Refining an antibody against a Syntrophoarchaeum winged helix-turn-helix protein

The starting design is an antibody Fv, with heavy (HC) and light (LC) variable domains, set against a winged helix-turn-helix domain-containing protein from Syntrophoarchaeum. All structures and binding effects here are predicted by computer, and none has been measured.

Target sequence: MEERIGITAGKVWHLLSERGELALTNIVKEIDEPPSMVYMAIGWLAREGKLEFMASRRGRGQRVVLKGW

Starting design: VH: EVQLVESGGDLVKPGGSLKLSCAASGFTFSKKQMSWVRQTPDKRLEWVATIGSSGGTTYYPDTVKGRFTISRDNAKNTLYLQMSSLKSEDTAMYYCTRLDVIGSSGMRVFLYWGQGTSVTVSS VL: NIMMTQSPSSLAVSAGEKVTMNCKSSQSLLDDFQGKNVLAWYQQKPGQSPKLLIYWASTRYSGVPDRFTGSGSGTDFTLTISSVQTEDLAVYYCHQSLEGSSITFGGGTKLEIK

The two are predicted to dock like this:
């Protein structure tokens, strides 16, 4: 479980590195892992201080960027 | 077959403005971060700006922050650099670059470069 | 802001000789998350735009001849050309991209072939 979360976190990190900023829903759609695994990986990166989140005023389509990028 | 073609370089007076364009082809433009890197007459390279694939995030060094604006039109596959309050130290060859992530863990590199467009700021 | 210092600024050698050039950063380029040094080398031949040679400090990009070797870690990095060819006449730049708000290049090392 932890190993798979770590591998998925690497995939999320790579995607954000490539794109810069992405909507949270697009991260989940584009990663070839179950949505629950992708959300856990995003949580892992957030806990490590690697992400910034930007919420819209409408509360839909949160956007994510790598901290410092 | 990736191609990046810059245009819009010119001779301008100090305090002037100029807009550079970069036409991109041979890849999915909307999925790539793009940058401008300039080369001064003494052959030094200086990063100028980066824009995220969607256009939502931008980054600049302090030397150009507030004077330069990077933008993109993903429908036209075109990258732009709006320059204002130009100074003589802005004289350079301006390269359009694609910011790629390579390797399994991913390192950001300037993998593809155009041929450049020349900007001279002189009275 | 991470300063990158290259040395020497220029050198001239005969074809077949070994060349070493250095790049120093003002702070460590080791990315804790990746466990790798975020350092690249570019080659710019006369009249051309720069081309990637090395990434992750020591990994050759596709198509780069094996006479080019990158090494070093932390703040000290080296590019070595084991047997210089006439087509290696270029300026060589190191580059760090640890964070998107600070992307910097070294001043370059000009290699001339006698």
């Amino acid at each position: 479980m932890e190993e798979r979360i770590g591998i998925t976190a690497g995939k999320v990190w790579h995607l954000l590195s490539e794109r810069g900023e992405l909507a949270l829903t697009n991260i989940v759609k584009e990663i070839d892992e179950p949505p629950s695994m992708v959300y856990m990986a995003i949580g892992w990166l957030a806990r490590e201080g690697k992400l910034e989140f930007m919420a819209s005023r409408r509360g839909r389509g949160q956007r994510v960027v790598l901290k410092g990028w | 077959e990736v191609q990046l073609v810059e245009s819009g370089g010119d001779l301008v007076k100090p305090g002037g403005s100029l807009k550079l364009s970069c036409a991109a082809s041979g890849f999915t433009f909307s999925k790539k971060q793009m940058s401008w890197v300039r080369q001064t007459p003494d052959k030094r390279l200086e990063w100028v700006a980066t824009i995220g694939s969607s256009g939502g995030t931008t980054y600049y060094p302090d030397t150009v922050k507030g004077r330069f604006t990077i933008s993109r039109d993903n429908a036209k596959n075109t990258l732009y650099l709006q320059m204002s309050s130009l100074k003589s130290e802005d004289t350079a060859m301006y390269y359009c670059t694609r910011l790629d992530v390579i390797g399994s863990s991913g390192m950001r590199v300037f993998l593809y470069w155009g041929q450049g467009t020349s900007v001279t700021v002189s009275s | 802001n991470i300063m990158m210092t290259q040395s020497p600024s220029s050198l001239a050698v005969s074809a077949g000789e070994k060349v070493t050039m250095n790049c120093k950063s003002s702070q460590s380029l080791l990315d804790d998350f990746q466990g790798k040094n975020v350092l690249a080398w570019y080659q710019q031949k006369p009249g051309q735009s720069p081309k990637l040679l090395i990434y992750w400090a020591s990994t050759r990009y596709s198509g780069v001849p094996d006479r080019f070797t990158g090494s070093g870690s932390g703040t000290d990095f080296t590019l070595t050309i084991s047997s210089v060819q006439t087509e290696d006449l270029a300026v060589y730049y190191c580059h760090q991209s640890l964070e998107g708000s600070s992307i910097t290049f070294g001043g370059g090392t000009k290699l001339e072939i006698k």

Numbering is sequential along each chain, not by an antibody scheme. Antibody residues carry HC or LC, and all others are the target's.

The heavy-chain loops surround the end of a target helix (S17 to R19) and the loop after it (G20, E21). CDR-L1 rests on W13, L45 and K50, while CDR-H2, CDR-H3 and CDR-L3 meet at the C-terminal W69. This design is the first lead, and each variant is made from, and compared with, the current lead.

1. The variant combines HC G56K/V101Y with LC F33W/Q34V. HC G56 grazes E21, HC V101 lies against H14, S17 and E18, and both LC residues touch W13, with LC F33 also reaching L45 and K50. It is expected to be a much weaker binder. No reliable docking emerges. The added bulk may crowd the interface, but no single change can be blamed.

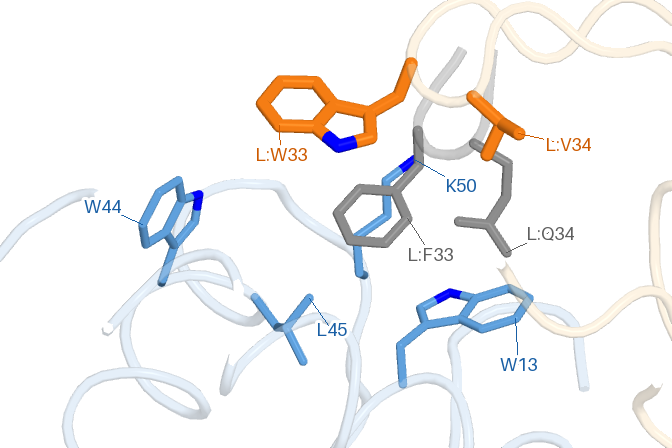
LC F33W/Q34V near W13, L45 and K50, with old side chains gray, new ones orange and target residues blue. Here and below, any dashes link polar atoms that lie close in one sampled model; the text follows the consensus of the predictions, so the two can differ.

2. HC Y59F removes the hydroxyl from a ring that rests on W69 and hydrogen-bonds to its backbone. The modelled interface deteriorates. Phenylalanine keeps the packing but cannot make the bond, which probably matters in this pose.

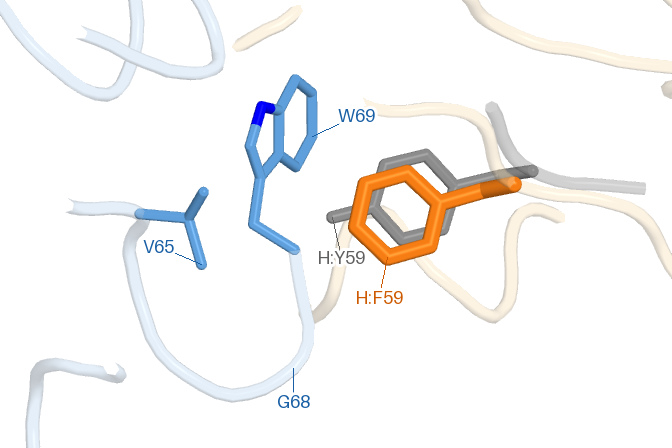
HC Y59F beside V65, G68 and W69.

3. HC R108P replaces a CDR-H3 arginine that hydrogen-bonds to S17 and lies against S17 and W69. The variant is predicted to bind far more weakly, and its placement becomes uncertain. Proline has neither arginine's reach nor its donors, and may also distort the loop.

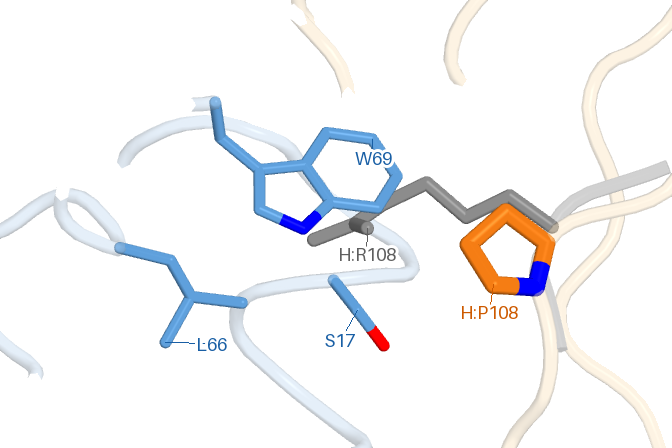
HC R108P with S17, L66 and W69.

4. LC S101Q lengthens a CDR-L3 residue that only brushes G68. This is expected to reduce affinity. The glutamine hardly reaches W69. Elsewhere, HC W47 and HC T50 meet W69 and LC E99 forms a salt bridge with K50, but HC Y59 loses its bond to W69 and LC Q34 leaves W13. The cost therefore seems indirect.

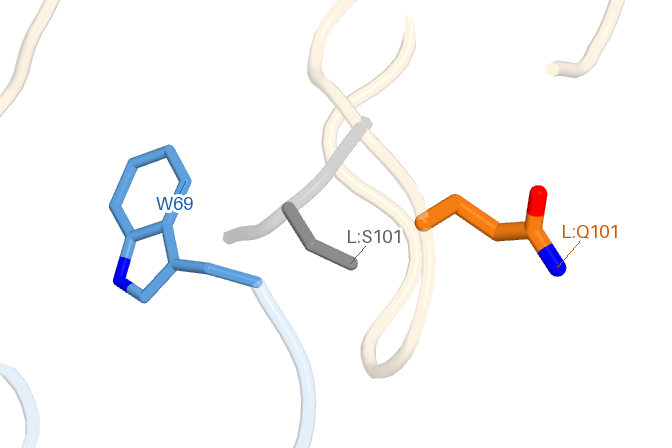
LC S101Q near W69.

5. LC F33R/Q34T/E99S/G100A alters two loops. LC F33 covers W13, L45 and K50, LC Q34 touches W13, LC E99 skims G68 and W69, and LC G100 bonds backbone to backbone with G68. The variant is predicted to bind much more tightly and becomes the current lead. The pose shifts: LC R33 keeps only W13, LC T34 has no lasting contact, LC S99 stays peripheral, and LC A100 pairs with the backbone of W69. HC Q33 gains a bond to the E18 backbone, the HC T57 backbone bonds to E21, and HC V101 reaches W69 as HC Y59 and HC L99 leave it. The new backbone bonds may explain the gain, which belongs to the changes as a group.

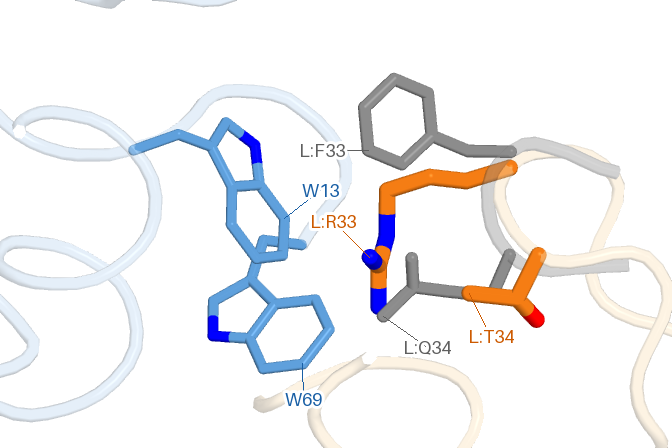
LC F33R/Q34T with W13 and W69.

6. HC S54P/Y59R/R108Q comes with LC S99F. HC S54 hydrogen-bonds to R63, HC Y59 grazes V65, HC R108 rests on W69, and LC S99 brushes W69. The modelled interface deteriorates sharply. HC P54 meets E21, HC R59 bonds to the W69 backbone, HC Q108 bonds to the S17 backbone, and LC F99 adds little. The bonds from HC S54 to R63, HC Q33 to E18 and LC A100 to W69 disappear, which probably outweighs these gains.

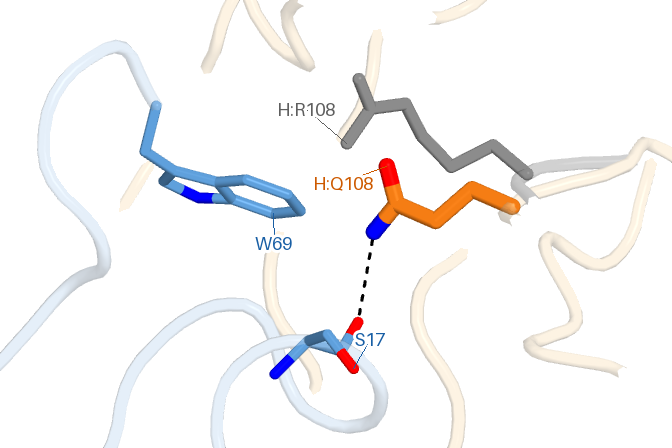
HC R108Q with S17 and W69.

7. HC G106W puts a large ring at a CDR-H3 position with no lasting target contact. A weaker binder is expected. The tryptophan lies against W13 and H14 and hydrogen-bonds to H14, but LC R33 leaves W13 and the HC T57 backbone lets go of E21. The new contacts appear to displace more useful ones.

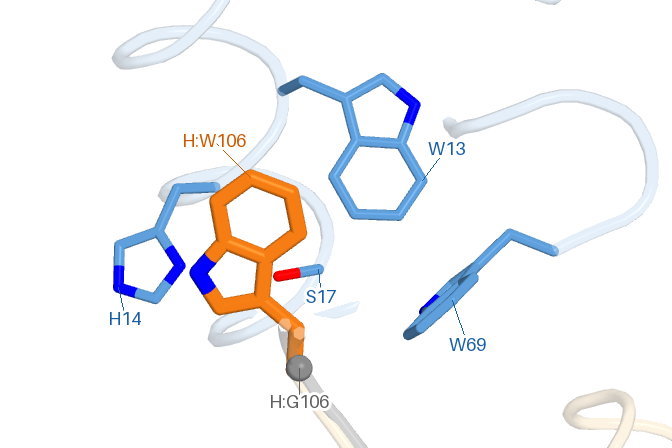
HC G106W near W13, H14 and S17.

8. HC S54L/T57S/S105R is joined by LC A100V. HC S54 bonds to R63, HC T57 holds E21 through backbone and side chain, HC S105 skims W13, and LC A100 pairs with the W69 backbone. Predicted affinity is essentially unchanged, so the lead stays. HC L54 contacts E21 and L22, HC S57 bonds to E21 and R63, and HC R105 remains marginal. LC V100 keeps the backbone bond and adds packing on W69, while HC K31 loses its backbone bond to R19. Gains and losses plausibly cancel.

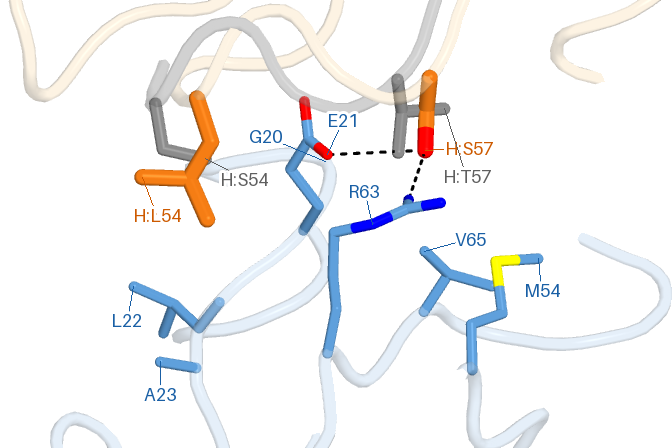
HC S54L/T57S near E21, L22 and R63.

9. HC S53G/T57V/S105K is paired with LC A100P. HC S53 bonds to and nestles against R19, HC T57 bonds to E21, HC S105 grazes W13, and LC A100 bonds to the W69 backbone. The set is expected to reduce affinity greatly. HC G53 keeps only its backbone bond, HC V57 touches G20 and E21 without bonding, and HC K105 stays peripheral. LC P100, lacking a backbone NH, merely leans on G68 and W69. Losing hydrogen bonds at several sites is the likely cost.

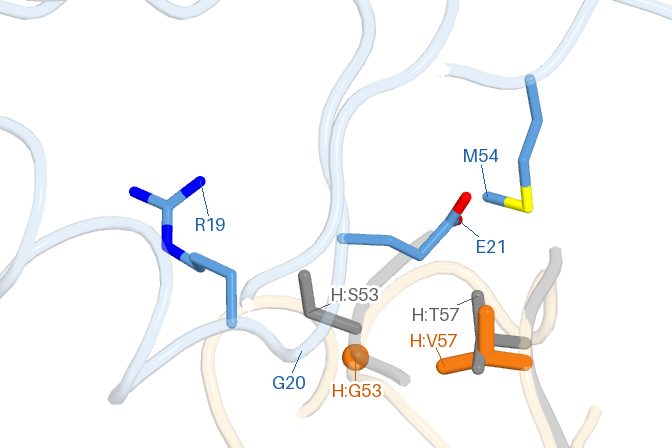
HC S53G/T57V beside R19, G20 and E21.

10. In HC K31Y/S53Y/S54Q/G106F, every side chain grows. HC K31 and HC S53 both grip R19, HC S54 bonds to R63, and HC G106 has no regular partner. Predicted binding is far weaker, with no dependable pose. Two tyrosines may be too much for the space around R19, although the other changes could contribute.

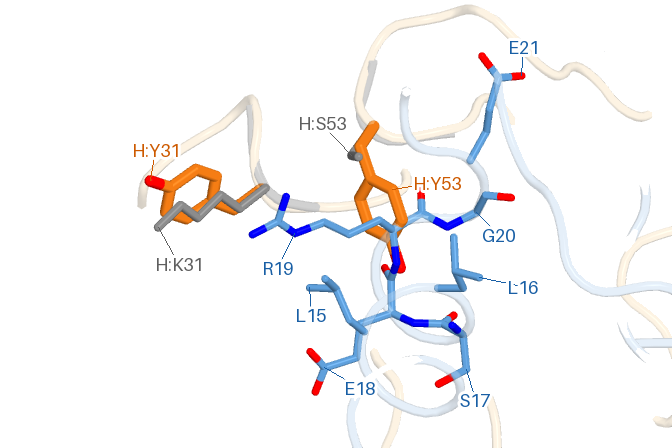
HC K31Y/S53Y near E18, R19 and G20.

11. HC Q33T/S53W accompanies LC R33T/S99V. HC Q33 bonds to the S17 and E18 backbones, HC S53 holds R19, LC R33 rests on W13, and LC S99 brushes W69. A much weaker binder is expected, and the model finds no convincing complex. Threonine may be too short to reach the helix end, and tryptophan too large beside it.

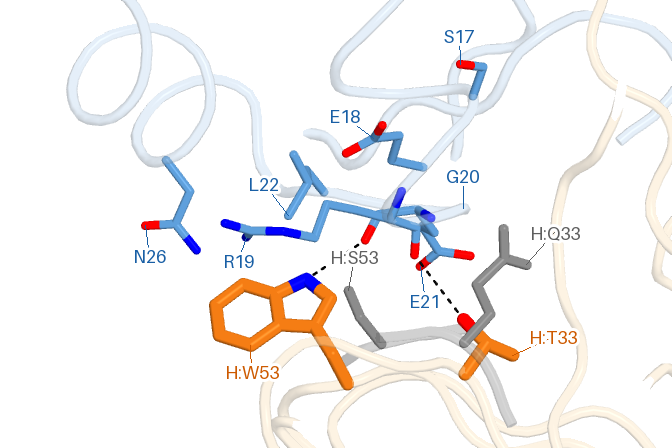
HC Q33T/S53W along the stretch from S17 to E21.

12. HC G52L adds a side chain to a CDR-H2 position that only skims R19. The modelled interface deteriorates badly. Leucine gains no real contact and the pose moves, with HC K31 losing its backbone bond to R19 and HC Q33 slipping off R19 and G20. Glycine probably lets the loops sit close.

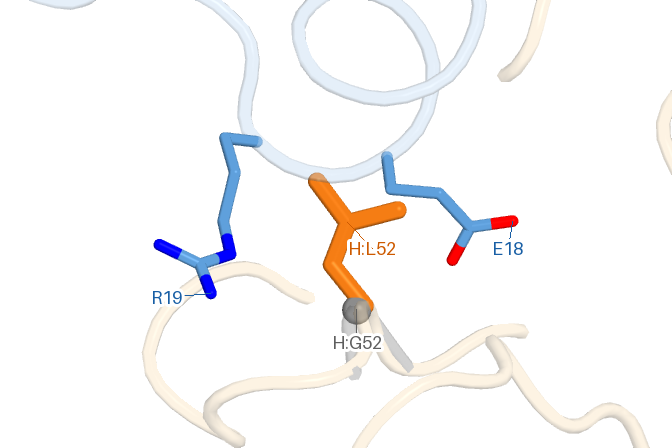
HC G52L near E18 and R19.

13. HC V101W enlarges a residue that sits against S17, E18 and W69. The variant is predicted to bind much more weakly. Tryptophan keeps S17 and E18 and bonds to H14 but leaves W69, and LC A100 loses its backbone bond to W69. Despite extra packing elsewhere, the ring seems to disturb the hold on the C-terminus.

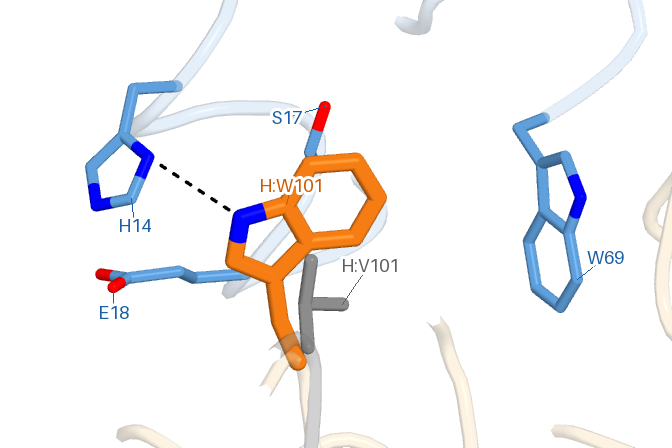
HC V101W among H14, S17, E18 and W69.

14. HC K31Y/V101Y/R108H is combined with LC R33F. HC K31 holds R19 despite their like charges, HC V101 touches S17, E18 and W69, HC R108 rests on W69, and LC R33 on W13. These changes are expected to reduce affinity. HC Y31 stays against R19 without the backbone bond, HC Y101 bonds to W13, HC H108 bonds to the S17 backbone, and LC F33 touches W13 and K50. HC Q33 leaves E18 and the HC T57 backbone releases E21, losses the rings apparently cannot repay.

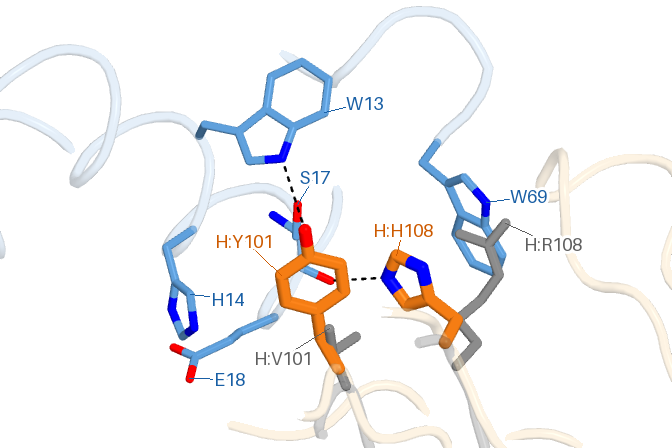
HC V101Y/R108H with W13, S17, E18 and W69.

15. HC T57P replaces the threonine that lies against E21 and bonds to it through backbone and side chain. The change is expected to enhance affinity, and the variant becomes the current lead. Proline gives up those bonds but fits against G20, E21 and V65, while HC S54 and HC G56 gain bonds to the E21 backbone. Its rigid ring may shape CDR-H2 so that these neighbours take over.

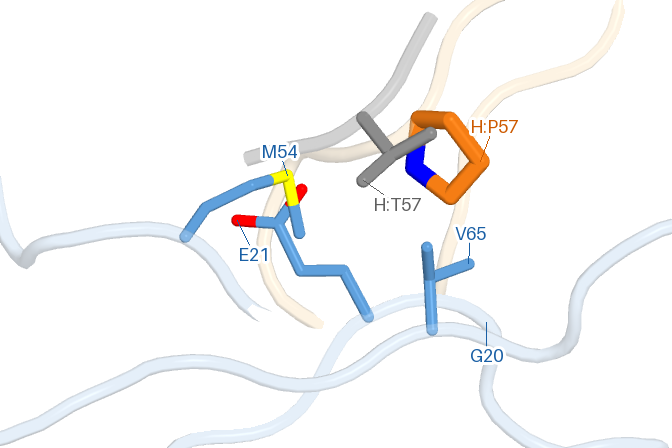
HC T57P against G20, E21 and V65.

16. The changes are HC K31A/Q33A/P57S/S105F. HC K31 holds R19, HC Q33 bonds to the S17 and E18 backbones, HC P57 covers G20, E21 and V65, and HC S105 grazes W13. The result is predicted to bind far more weakly. The pose shifts, HC A33 and HC S57 end up on W69, and HC F105 adds little. HC A31 keeps its backbone bond and HC K32 gains a salt bridge with E18, but HC G56 no longer bonds to E21. Losing both the glutamine and the proline probably loosens the fit.

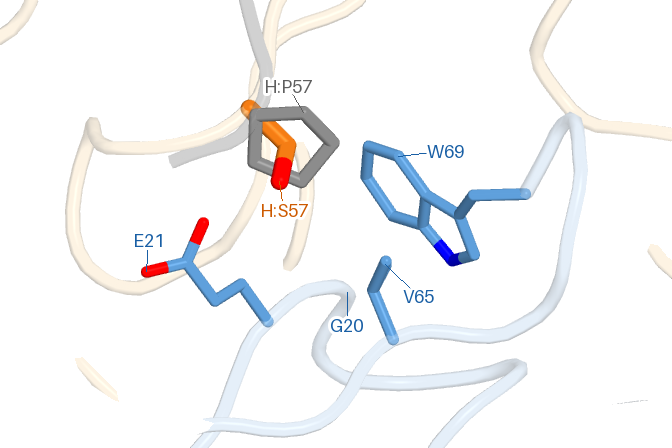
HC P57S with G20, E21, V65 and W69.

17. HC K31Y/Q33I/T58I is made together with LC R33F. HC K31 holds R19, HC Q33 bonds to the helix end, HC T58 has no lasting contact, and LC R33 rests on W13. The modelled interface deteriorates markedly. HC Y31 still holds R19, HC I58 finds no partner, and LC F33 trades W13 for K50. HC I33 touches E18, R19 and W69, but its side chain cannot hydrogen-bond, a likely part of the loss.

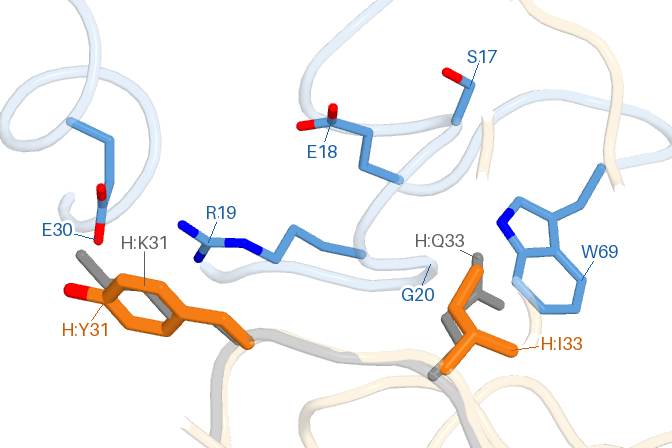
HC K31Y/Q33I near S17, E18, R19 and W69.

The best design is variant 15, carrying HC T57P and LC F33R/Q34T/E99S/G100A. Its interface is modelled with confidence, and it is expected to be a much stronger binder than the starting design.

Final design: VH: EVQLVESGGDLVKPGGSLKLSCAASGFTFSKKQMSWVRQTPDKRLEWVATIGSSGGPTYYPDTVKGRFTISRDNAKNTLYLQMSSLKSEDTAMYYCTRLDVIGSSGMRVFLYWGQGTSVTVSS VL: NIMMTQSPSSLAVSAGEKVTMNCKSSQSLLDDRTGKNVLAWYQQKPGQSPKLLIYWASTRYSGVPDRFTGSGSGTDFTLTISSVQTEDLAVYYCHQSLSASSITFGGGTKLEIK

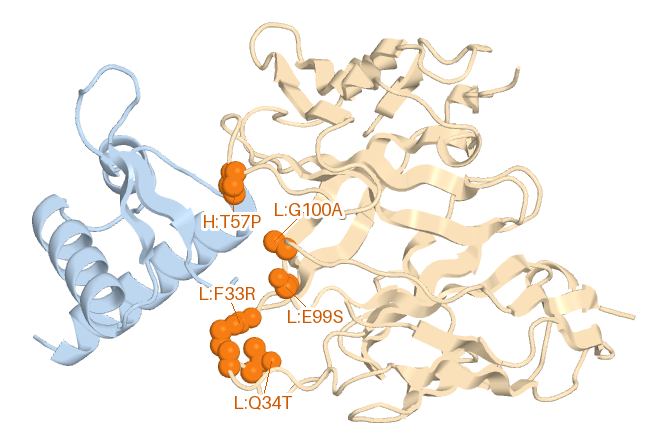
The final complex, with the target pale blue, the binder pale orange and the changed side chains as orange spheres.

For this target, the predictions favor hydrogen bonds to the exposed backbone from S17 to E21 and at W69. Glutamine at HC 33 and serine at HC 53 supply them at the helix end, helped by the HC K31 backbone. Every variant replacing either residue fares much worse, though always with other changes present. In CDR-H2, the preference is for glycine at HC 52 and proline at HC 57, leaving HC S54 and HC G56 to bond to E21, with HC S54 also reaching R63.

Around W69, the models favor a compact valine at HC 101, arginine at HC 108, and a residue such as alanine at LC 100 that keeps its backbone bond. LC R33 covers W13, though its own contribution is never isolated.

The predictions argue against large rings at HC 53, 101 and 106, leucine at HC 52, and proline at HC 108 or, less certainly, LC 100. Extra contacts with H14 or W13 do not appear to repay the loss of established backbone bonds.